# Side-chain swaps in a nanobody against a Thermus HypC chaperone

The target, a HypC/HybG/HupF family hydrogenase formation chaperone from Thermus: MCLAIPGRIVELLDENDHFAVVEVAGVRRKINVDLLKQEGVRPGDWVLIHVGFAMSKVSEEQAQAQLRLLAMLDEEAQAVEEVQGYRFD

The starting binder, a nanobody of 113 residues: DVQLVESGGGLVQPGGSLRLSCAASESISRDDSMAWYRQGPGEQRELVAVILGVDSRNYADSVKGRFTISRDNAKNMVYLLMSNLRPEDTAVYYCNRAKPGPWGQGTQVTVSS

The two are predicted to dock like this:
């Protein structure tokens, strides 16, 4: 997957501030937040996640737009694959 | 889980270079992020460099332009090439999969005249 996935920070893990608990599509994951250490993160912040790291903070509006884009691309990719499947079958 | 062993540290003069190595006990997925951290005396571990999967590298501002992270998945190795070393780079350096888990023993780098 090339696109970043939005998640909302639920909890900071206090011990060394390397990780936060982030909710992604209703599931909680521990995500490394070290790339955002200078900006800081707080519970309720939205972040874009790539390969286990939070890459940037985004607004809730931006997060929802990204989710819509991901859904559109997955739906479009599926449709293209089905059409191309006729030629291989 | 995967064990990671750091090596290649030592005593070096300011302006010198070192290459740190991180050997993994088993194959590391090329989709895993791999990172180097360091911890100076009395300080918390800080991120120094990371390879995010297969496609991007990020560096702490303090080392940008001087350090290079790389990986060789065929050999299960991650490297940190350090150039133009400064006394403030003195620390224990740790390799990690950027996931929660135990830290290795690290490798000491000391930059002193």

Residues are numbered sequentially along each chain, not by an antibody scheme. All structures and binding changes described here were computed, and none was measured in the lab.

The target's site combined a hydrophobic patch with a more polar region. The patch comprised F53 and M55 on strands and L35 and V51 in loops. The other region included H18, K30, N32 and D34, along with the aromatic F19.

The starting nanobody used its framework as well as its three binding loops, the CDRs. Binder S33, V50, L52 and A98 gathered around target F53, while binder L47 and N58 lay against target L35. Framework Y37 hydrogen-bonded to target N32 and D34, and binder P100 rested on target F19 and K30.

A script chose the swaps. Each variant was built from the best design so far, called the parent, and compared with it.

## D31M, S33D and L52I

Set against the parent, the D31M/S33D/L52I variant was predicted to bind far more weakly. In the parent, S33 in CDR1 hydrogen-bonded to the backbone of target V51 and leaned on target F53, while binder D31 only grazed the site. The variant could not be placed reliably, so its contacts are unknown. Aspartate may have been costly to bury beside an aromatic ring, and isoleucine may have fitted target F53 and M55 less well than leucine. The swaps were dropped.

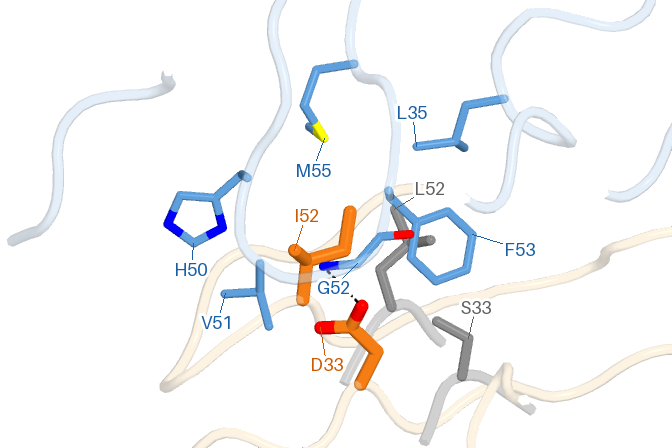
L52I and S33D near target V51, F53 and M55, with old side chains in gray, new ones in orange and target residues in blue. Each close-up shows one of several predicted models, with close polar atoms joined by dashes; the text follows the consensus of the predictions, so the two can differ.

## L52R and P100M

With L52R and P100M, predicted binding went down sharply. Both swaps replaced nonpolar contact residues: L52 in CDR2 had covered target F53 and M55, and P100 in CDR3 had met target F19 and K30. No dependable complex emerged, but arginine's charge would plausibly suit the hydrophobic patch poorly. The parent stood.

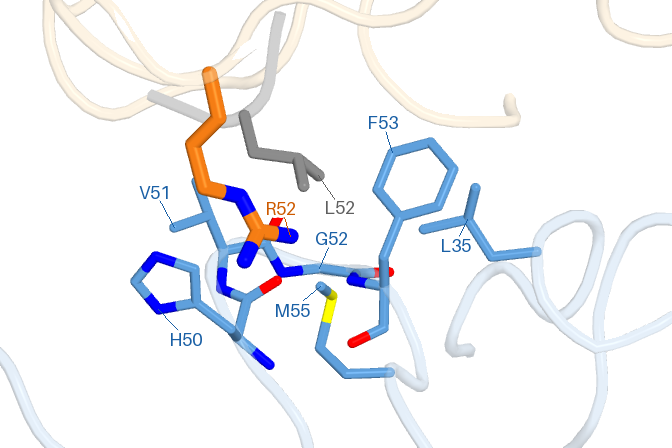
L52R near target H50, F53 and M55, with the variant laid onto the parent's pose.

## G53L, D55K and P100W

Following G53L, D55K and P100W, modelled binding was reduced. In the parent's CDR2, G53 brushed target V51 and D55 had no lasting contact. Leucine may have restricted that loop, or tryptophan may have been too bulky beside target F19. The variant's placement was too uncertain to tell, and it was set aside.

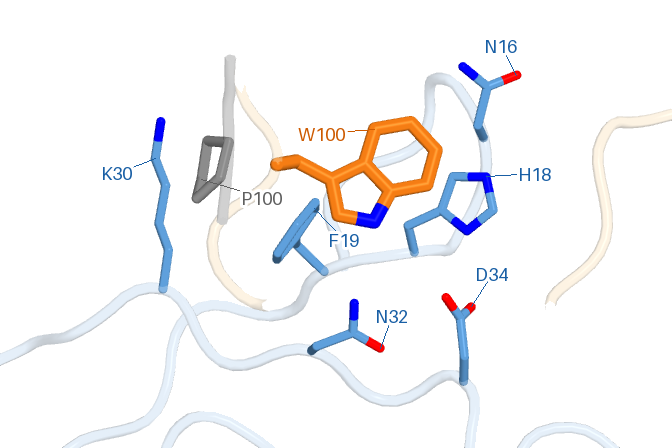
P100W, superimposed on the parent's pose, near target H18, F19 and K30.

## D32S and G53K

The D32S/G53K pair is worth a look, because it greatly impaired predicted binding. Binder D32 and G53 had only skimmed target V51, and the variant gave no trustworthy pose, so contacts do not explain the size of the loss. Glycine allows backbone angles that other residues disfavor, which could make it important even with little contact. Neither swap was kept.

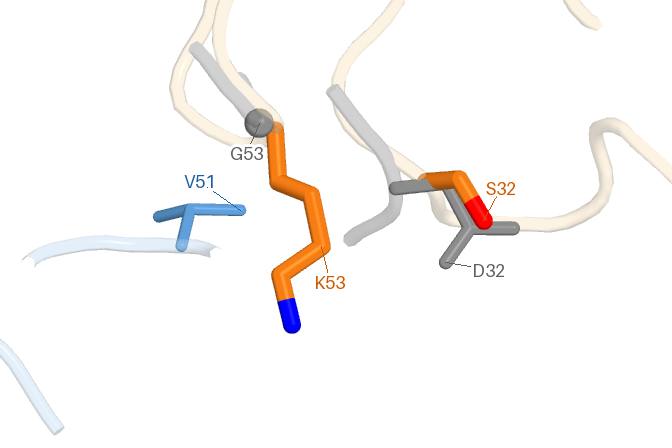
G53K and D32S beside target V51, with the variant overlaid on the parent's pose.

## G53P, K99N and P100G

For the G53P/K99N/P100G variant, the computed strength of binding shrank. The swaps put a rigid proline into CDR2 and removed one from CDR3, where P100 had lain against target F19 and K99 had just reached the same ring. Altered loop shapes are a reasonable guess, though there was no reliable structure to check. The starting design remained the parent.

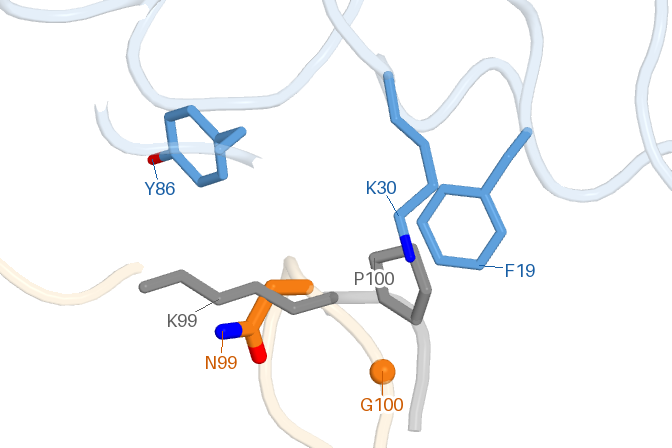
K99N and P100G with target F19, K30 and Y86.

## D32E and A98N

The change was D32E with A98N, and the binder's predicted hold became tighter. In CDR3, A98 had simply rested against target F53. Asparagine preserved that contact and added a hydrogen bond to target N32, while binder P100 gained contact with target Y86. Binder E32, like the aspartate before it, hardly reached target V51.

A small neutral amide seems well suited to the border between an aromatic ring and a polar side chain. That makes N98 the likelier contributor, although it was not tested alone. Both swaps were carried forward.

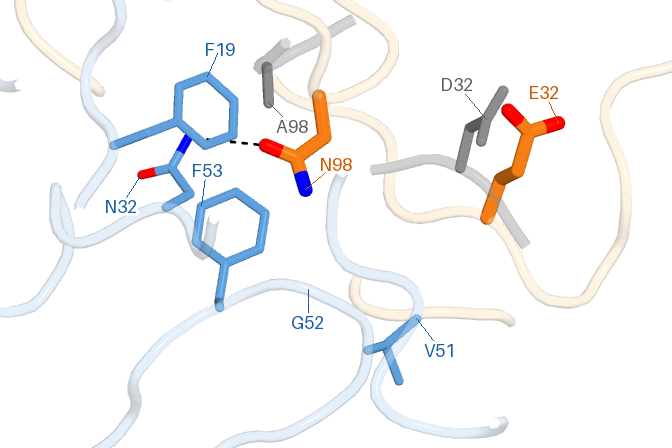
A98N and D32E with target N32, V51 and F53.

## S29A, L52F and K99R

Compared with the new parent, the S29A/L52F/K99R variant was predicted to bind more weakly. Binder F52 retained leucine's contacts with target H50, F53 and M55 and added V51, and binder D31 gained a hydrogen bond to target Q84. Binder position 29 stayed out of steady contact, and R99 only grazed target F19 and Y86. These contacts do not account for the loss, a reminder that touching more of a target need not mean fitting it better. The variant was discarded.

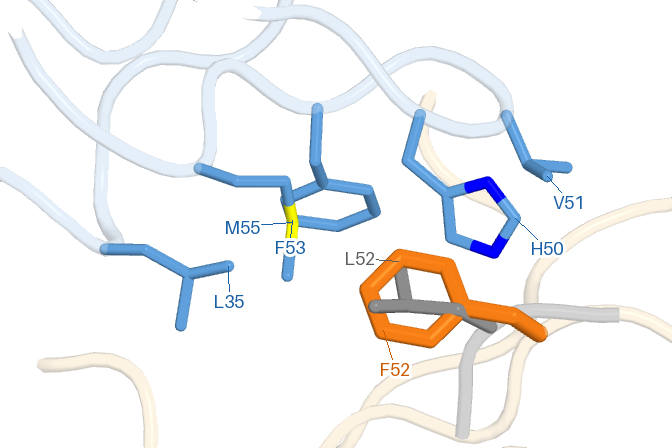
L52F among target H50, V51, F53 and M55.

## S33A, N58G and K99R

With S33A, N58G and K99R, modelled binding went down. Binder A33 still met target F53 but, lacking a hydroxyl, lost the hydrogen bond to the backbone of target V51. Removing the side chain at CDR2 position 58 left only a faint contact with target L35. Binder R99 settled against target Y86, which apparently did not compensate in this setting. The parent was unchanged.

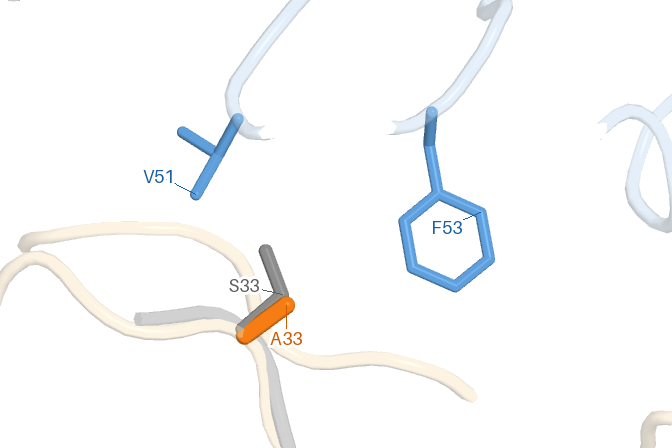
S33A beside target V51 and F53.

## E32N, L52G and P100L

Following E32N, L52G and P100L, predicted binding was greatly reduced. Glycine removed the leucine side chain that had spanned target H50, F53 and M55, and the proline against target F19 and Y86 was replaced too. Binder E32 had been peripheral. No convincing pose was found, but lost hydrophobic packing is a plausible cause. None of the swaps was retained.

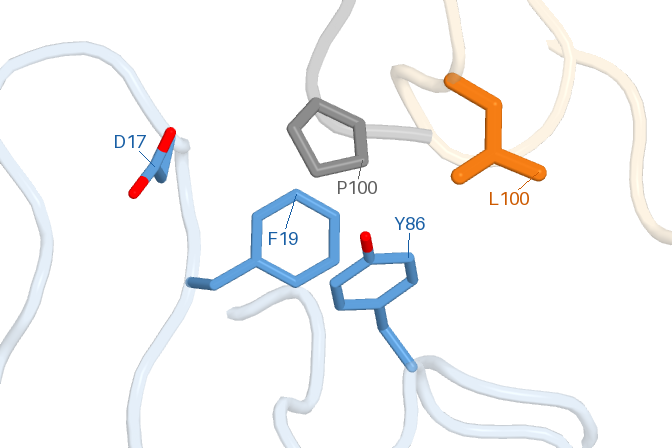
P100L near target D17, F19 and Y86, with the variant laid onto the parent's pose.

## L52F and P100D

The L52F/P100D pair deserves a look, because it severely impaired computed binding. It put a larger, stiffer side chain where binder L52 had met the hydrophobic patch, and a charge where binder P100 had met target F19 and Y86. With the variant's position unresolved, the two effects could not be separated. The parent stayed.

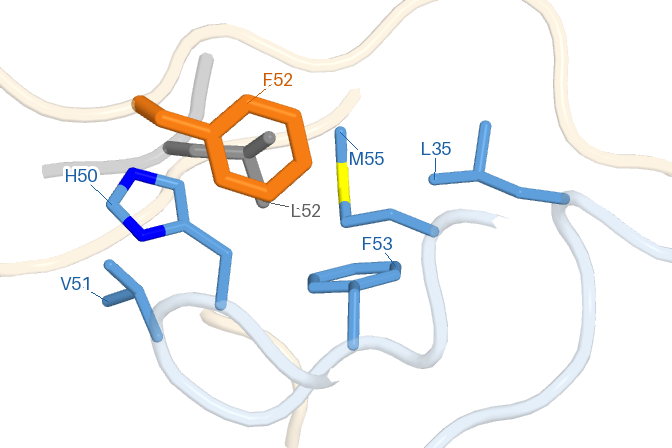
L52F with target L35, H50, F53 and M55.

## R30G, K99R and P100D

For the R30G/K99R/P100D variant, the predicted strength of binding grew. Where lysine had only brushed target F19, binder R99 lay against target H18 and F19, hydrogen-bonded to H18 and formed a salt bridge with target D34. Arginine's flat, positive tip suits such a mix of rings and carboxylate. Binder D100 gave up proline's contacts, and position 30 made no steady contact before or after.

Elsewhere, binder Q44 gained a hydrogen bond to target H18, and binder D61 reached target Q38. Binder S33 lost its bond to target V51, and binder Y37 lost its packing with target H18 and its bond to target N32.

K99R and P100D had each appeared in losing variants. One reading is that replacing the proline freed arginine to reach target D34, though R30G may also have contributed. All three swaps entered the parent.

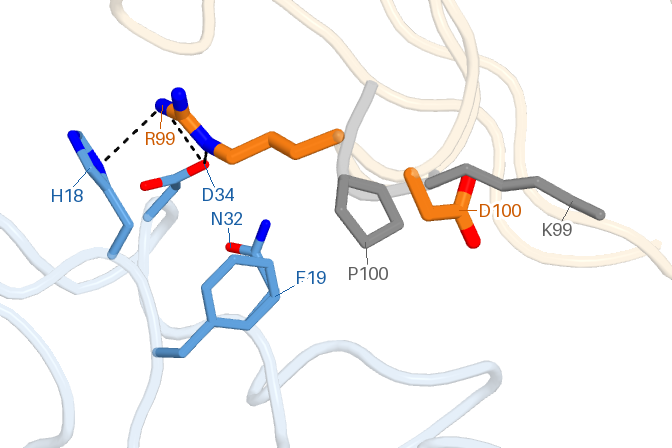
K99R and P100D near target H18, F19 and D34, with the old binder laid onto the new pose.

## S56W and R99Y

Here the change was S56W with R99Y, and the modelled hold became looser. Binder Y99 still touched target H18 and F19 and hydrogen-bonded to H18, but the salt bridge to target D34 was gone. In CDR2, W56 covered target L35 and M55, where serine had scarcely reached M55.

Binder Y37 gained hydrogen bonds to target N32 and D34, while binder Q44, D61 and N98 each lost an interaction. The result suggests that added aromatic surface could not replace the charge pair, although tryptophan may have done harm of its own. Both swaps were dropped.

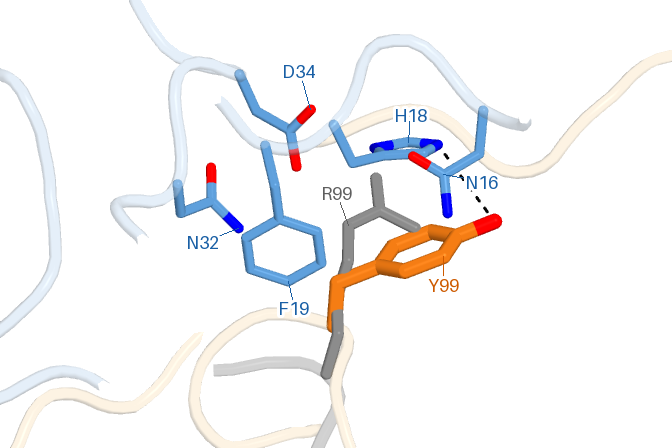
R99Y with target H18, F19 and D34.

## S33A, N58G and G101A

Against the parent, the S33A/N58G/G101A variant was predicted to bind more tightly. Binder A33 stayed on target F53, G58 only skimmed target L35 and M55, and position 101 had no lasting contact in either form. Binder Q44 lost its bond to target H18, so the contacts offer no clear reason for the gain.

S33A and N58G had earlier been part of a losing variant. By now, however, serine's bond to target V51 was already gone, so removing the hydroxyl may have cost little. G101A might also have steadied CDR3. All three swaps were carried forward.

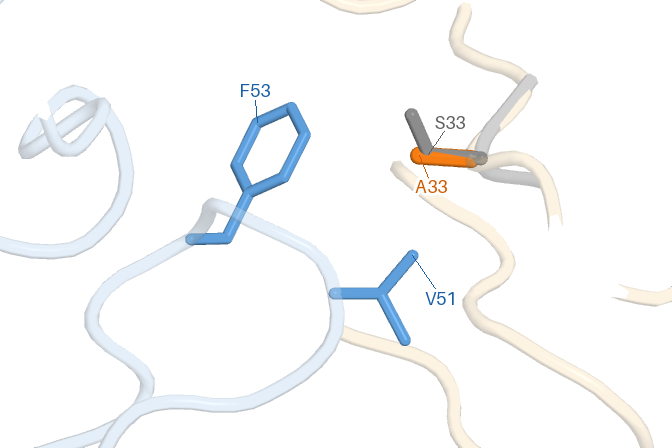
S33A next to target V51 and F53.

## G53E, G58S and N98D

With G53E, G58S and N98D, predicted binding fell steeply. The parent's N98 hydrogen-bonded to target N32 and the backbone of target G52 while touching target F53. Aspartate has nearly the same shape, but it is charged and its side chain cannot donate a hydrogen bond. That could explain the loss, though the pose was uncertain and two lightly contacting CDR2 glycines changed as well. The parent was retained.

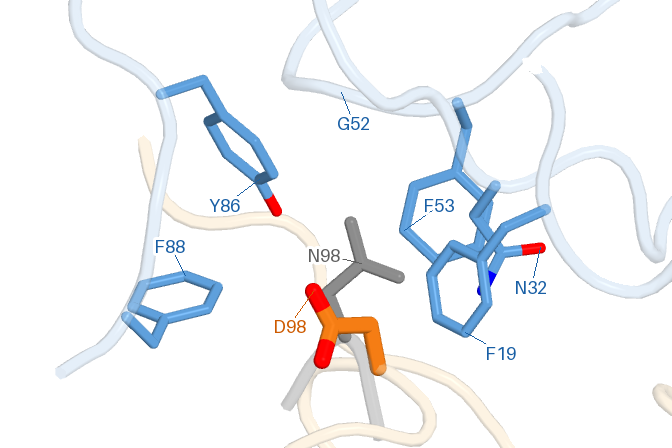
N98D among target F19, N32, G52 and F53.

## L52F, R57N and N98Y

Following L52F, R57N and N98Y, computed binding was much reduced. Binder L52 and N98 had both pressed against target F53, whereas R57 had only a glancing contact with target M55. Larger rings at both central positions may have crowded the interface, but no reliable placement was available to confirm it. The variant was set aside.

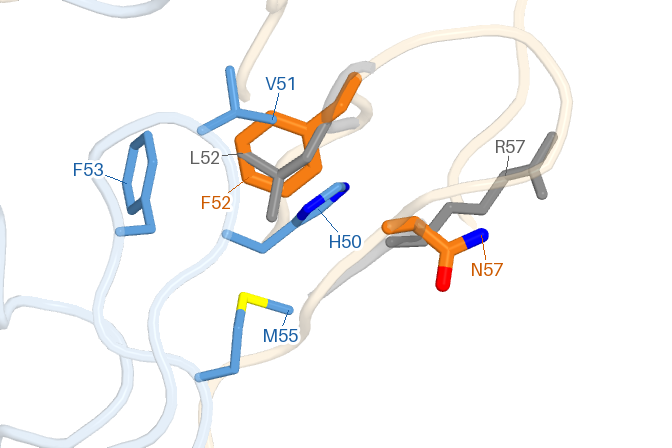
L52F and R57N with target H50, V51, F53 and M55.

## A33L, G53S and R57L

The A33L/G53S/R57L combination merits a look, because it strongly impaired predicted binding. Binder A33 had sat directly against target F53, where leucine may not have had room. Binder G53 and R57 had lightly touched target V51 and M55, respectively, and replacing the glycine may have disturbed CDR2. The variant had no well-defined pose and was not kept.

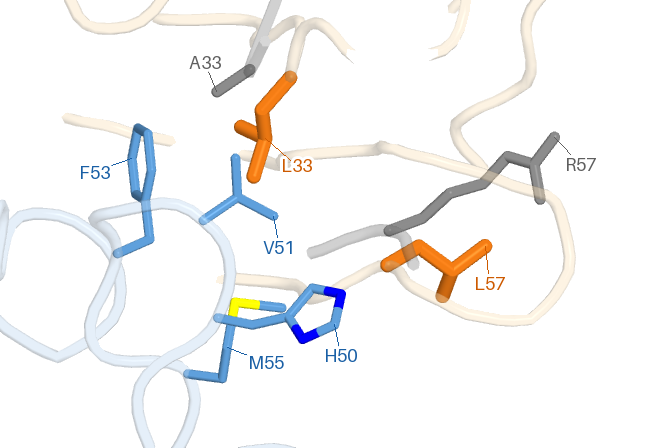
A33L and R57L near target V51, F53 and M55.

## L52F, G58K and N98M

The change was L52F, G58K and N98M, and the predicted hold became far looser. The binder shifted on the target. Of leucine's partners, target H50, V51, F53 and M55, binder F52 kept only F53. Binder M98 touched target N32 and F53 and made a backbone hydrogen bond to N32, but the bond to target G52 disappeared.

Binder K58 met target L35, binder Y37 bonded to target N32 and D34, and binder D100 formed a salt bridge with target K30. Meanwhile, binder V50 left target F53, binder D61 left target Q38, and binder R99 lost its hydrogen bond to target H18. The new interactions apparently could not offset a disrupted center, and the parent stood.

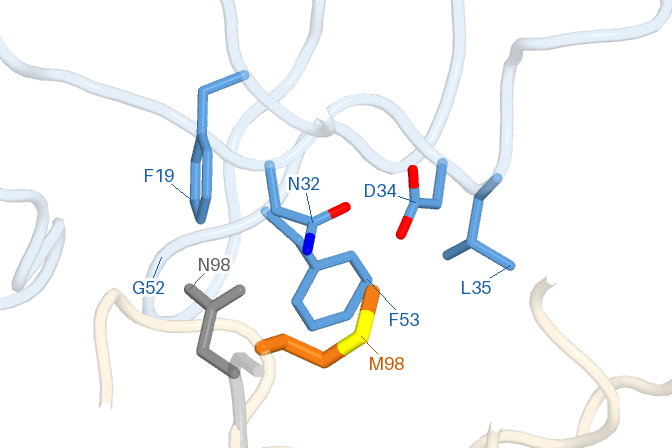
N98M with target N32, G52 and F53.

## The resulting design

The best design was the S33A/N58G/G101A variant, which was predicted to bind far better than the start and had a confidently modelled interface. In all, it carried R30G, D32E, S33A, N58G, A98N, K99R, P100D and G101A.

Its sequence: DVQLVESGGGLVQPGGSLRLSCAASESISGDEAMAWYRQGPGEQRELVAVILGVDSRGYADSVKGRFTISRDNAKNMVYLLMSNLRPEDTAVYYCNRNRDAPWGQGTQVTVSS

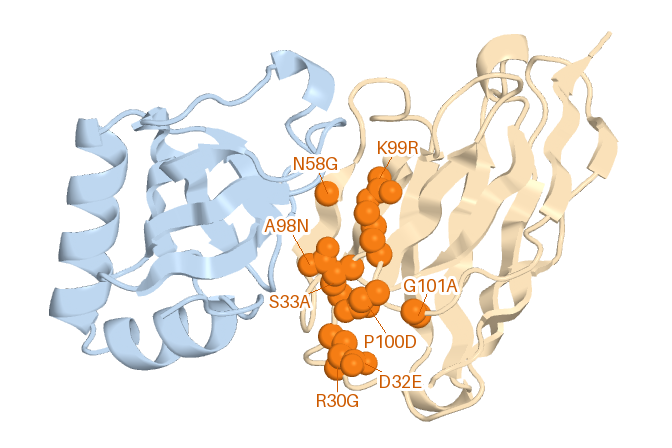
The whole final complex, with the target in pale blue, the binder in pale orange and side chains that differ from the start as orange spheres.

## What this target wants from a binder

The predictions favor modestly sized nonpolar side chains around target F53, supplied by binder A33, V50 and L52, with framework L47 against target D34 and L35. They also favor a neutral amide at binder 98, bonding to target N32 and the G52 backbone. At binder 99 they favor arginine, which paired with target D34 and lay against H18 and F19 only in designs lacking P100. Binder S56, hydrogen-bonded to target H50, and binder D61, against target Q38, completed the interface.

The predictions argue against replacing binder L52, G53 or N98, or putting charge or bulk at binder 33, since every variant that did so fared worse. Because swaps always came in groups, these preferences remain inferences, and the same swap could appear in both a gain and a loss. Overall, the models favor preserving the fit around target F53 while matching the hydrogen-bonding groups and charge beside it.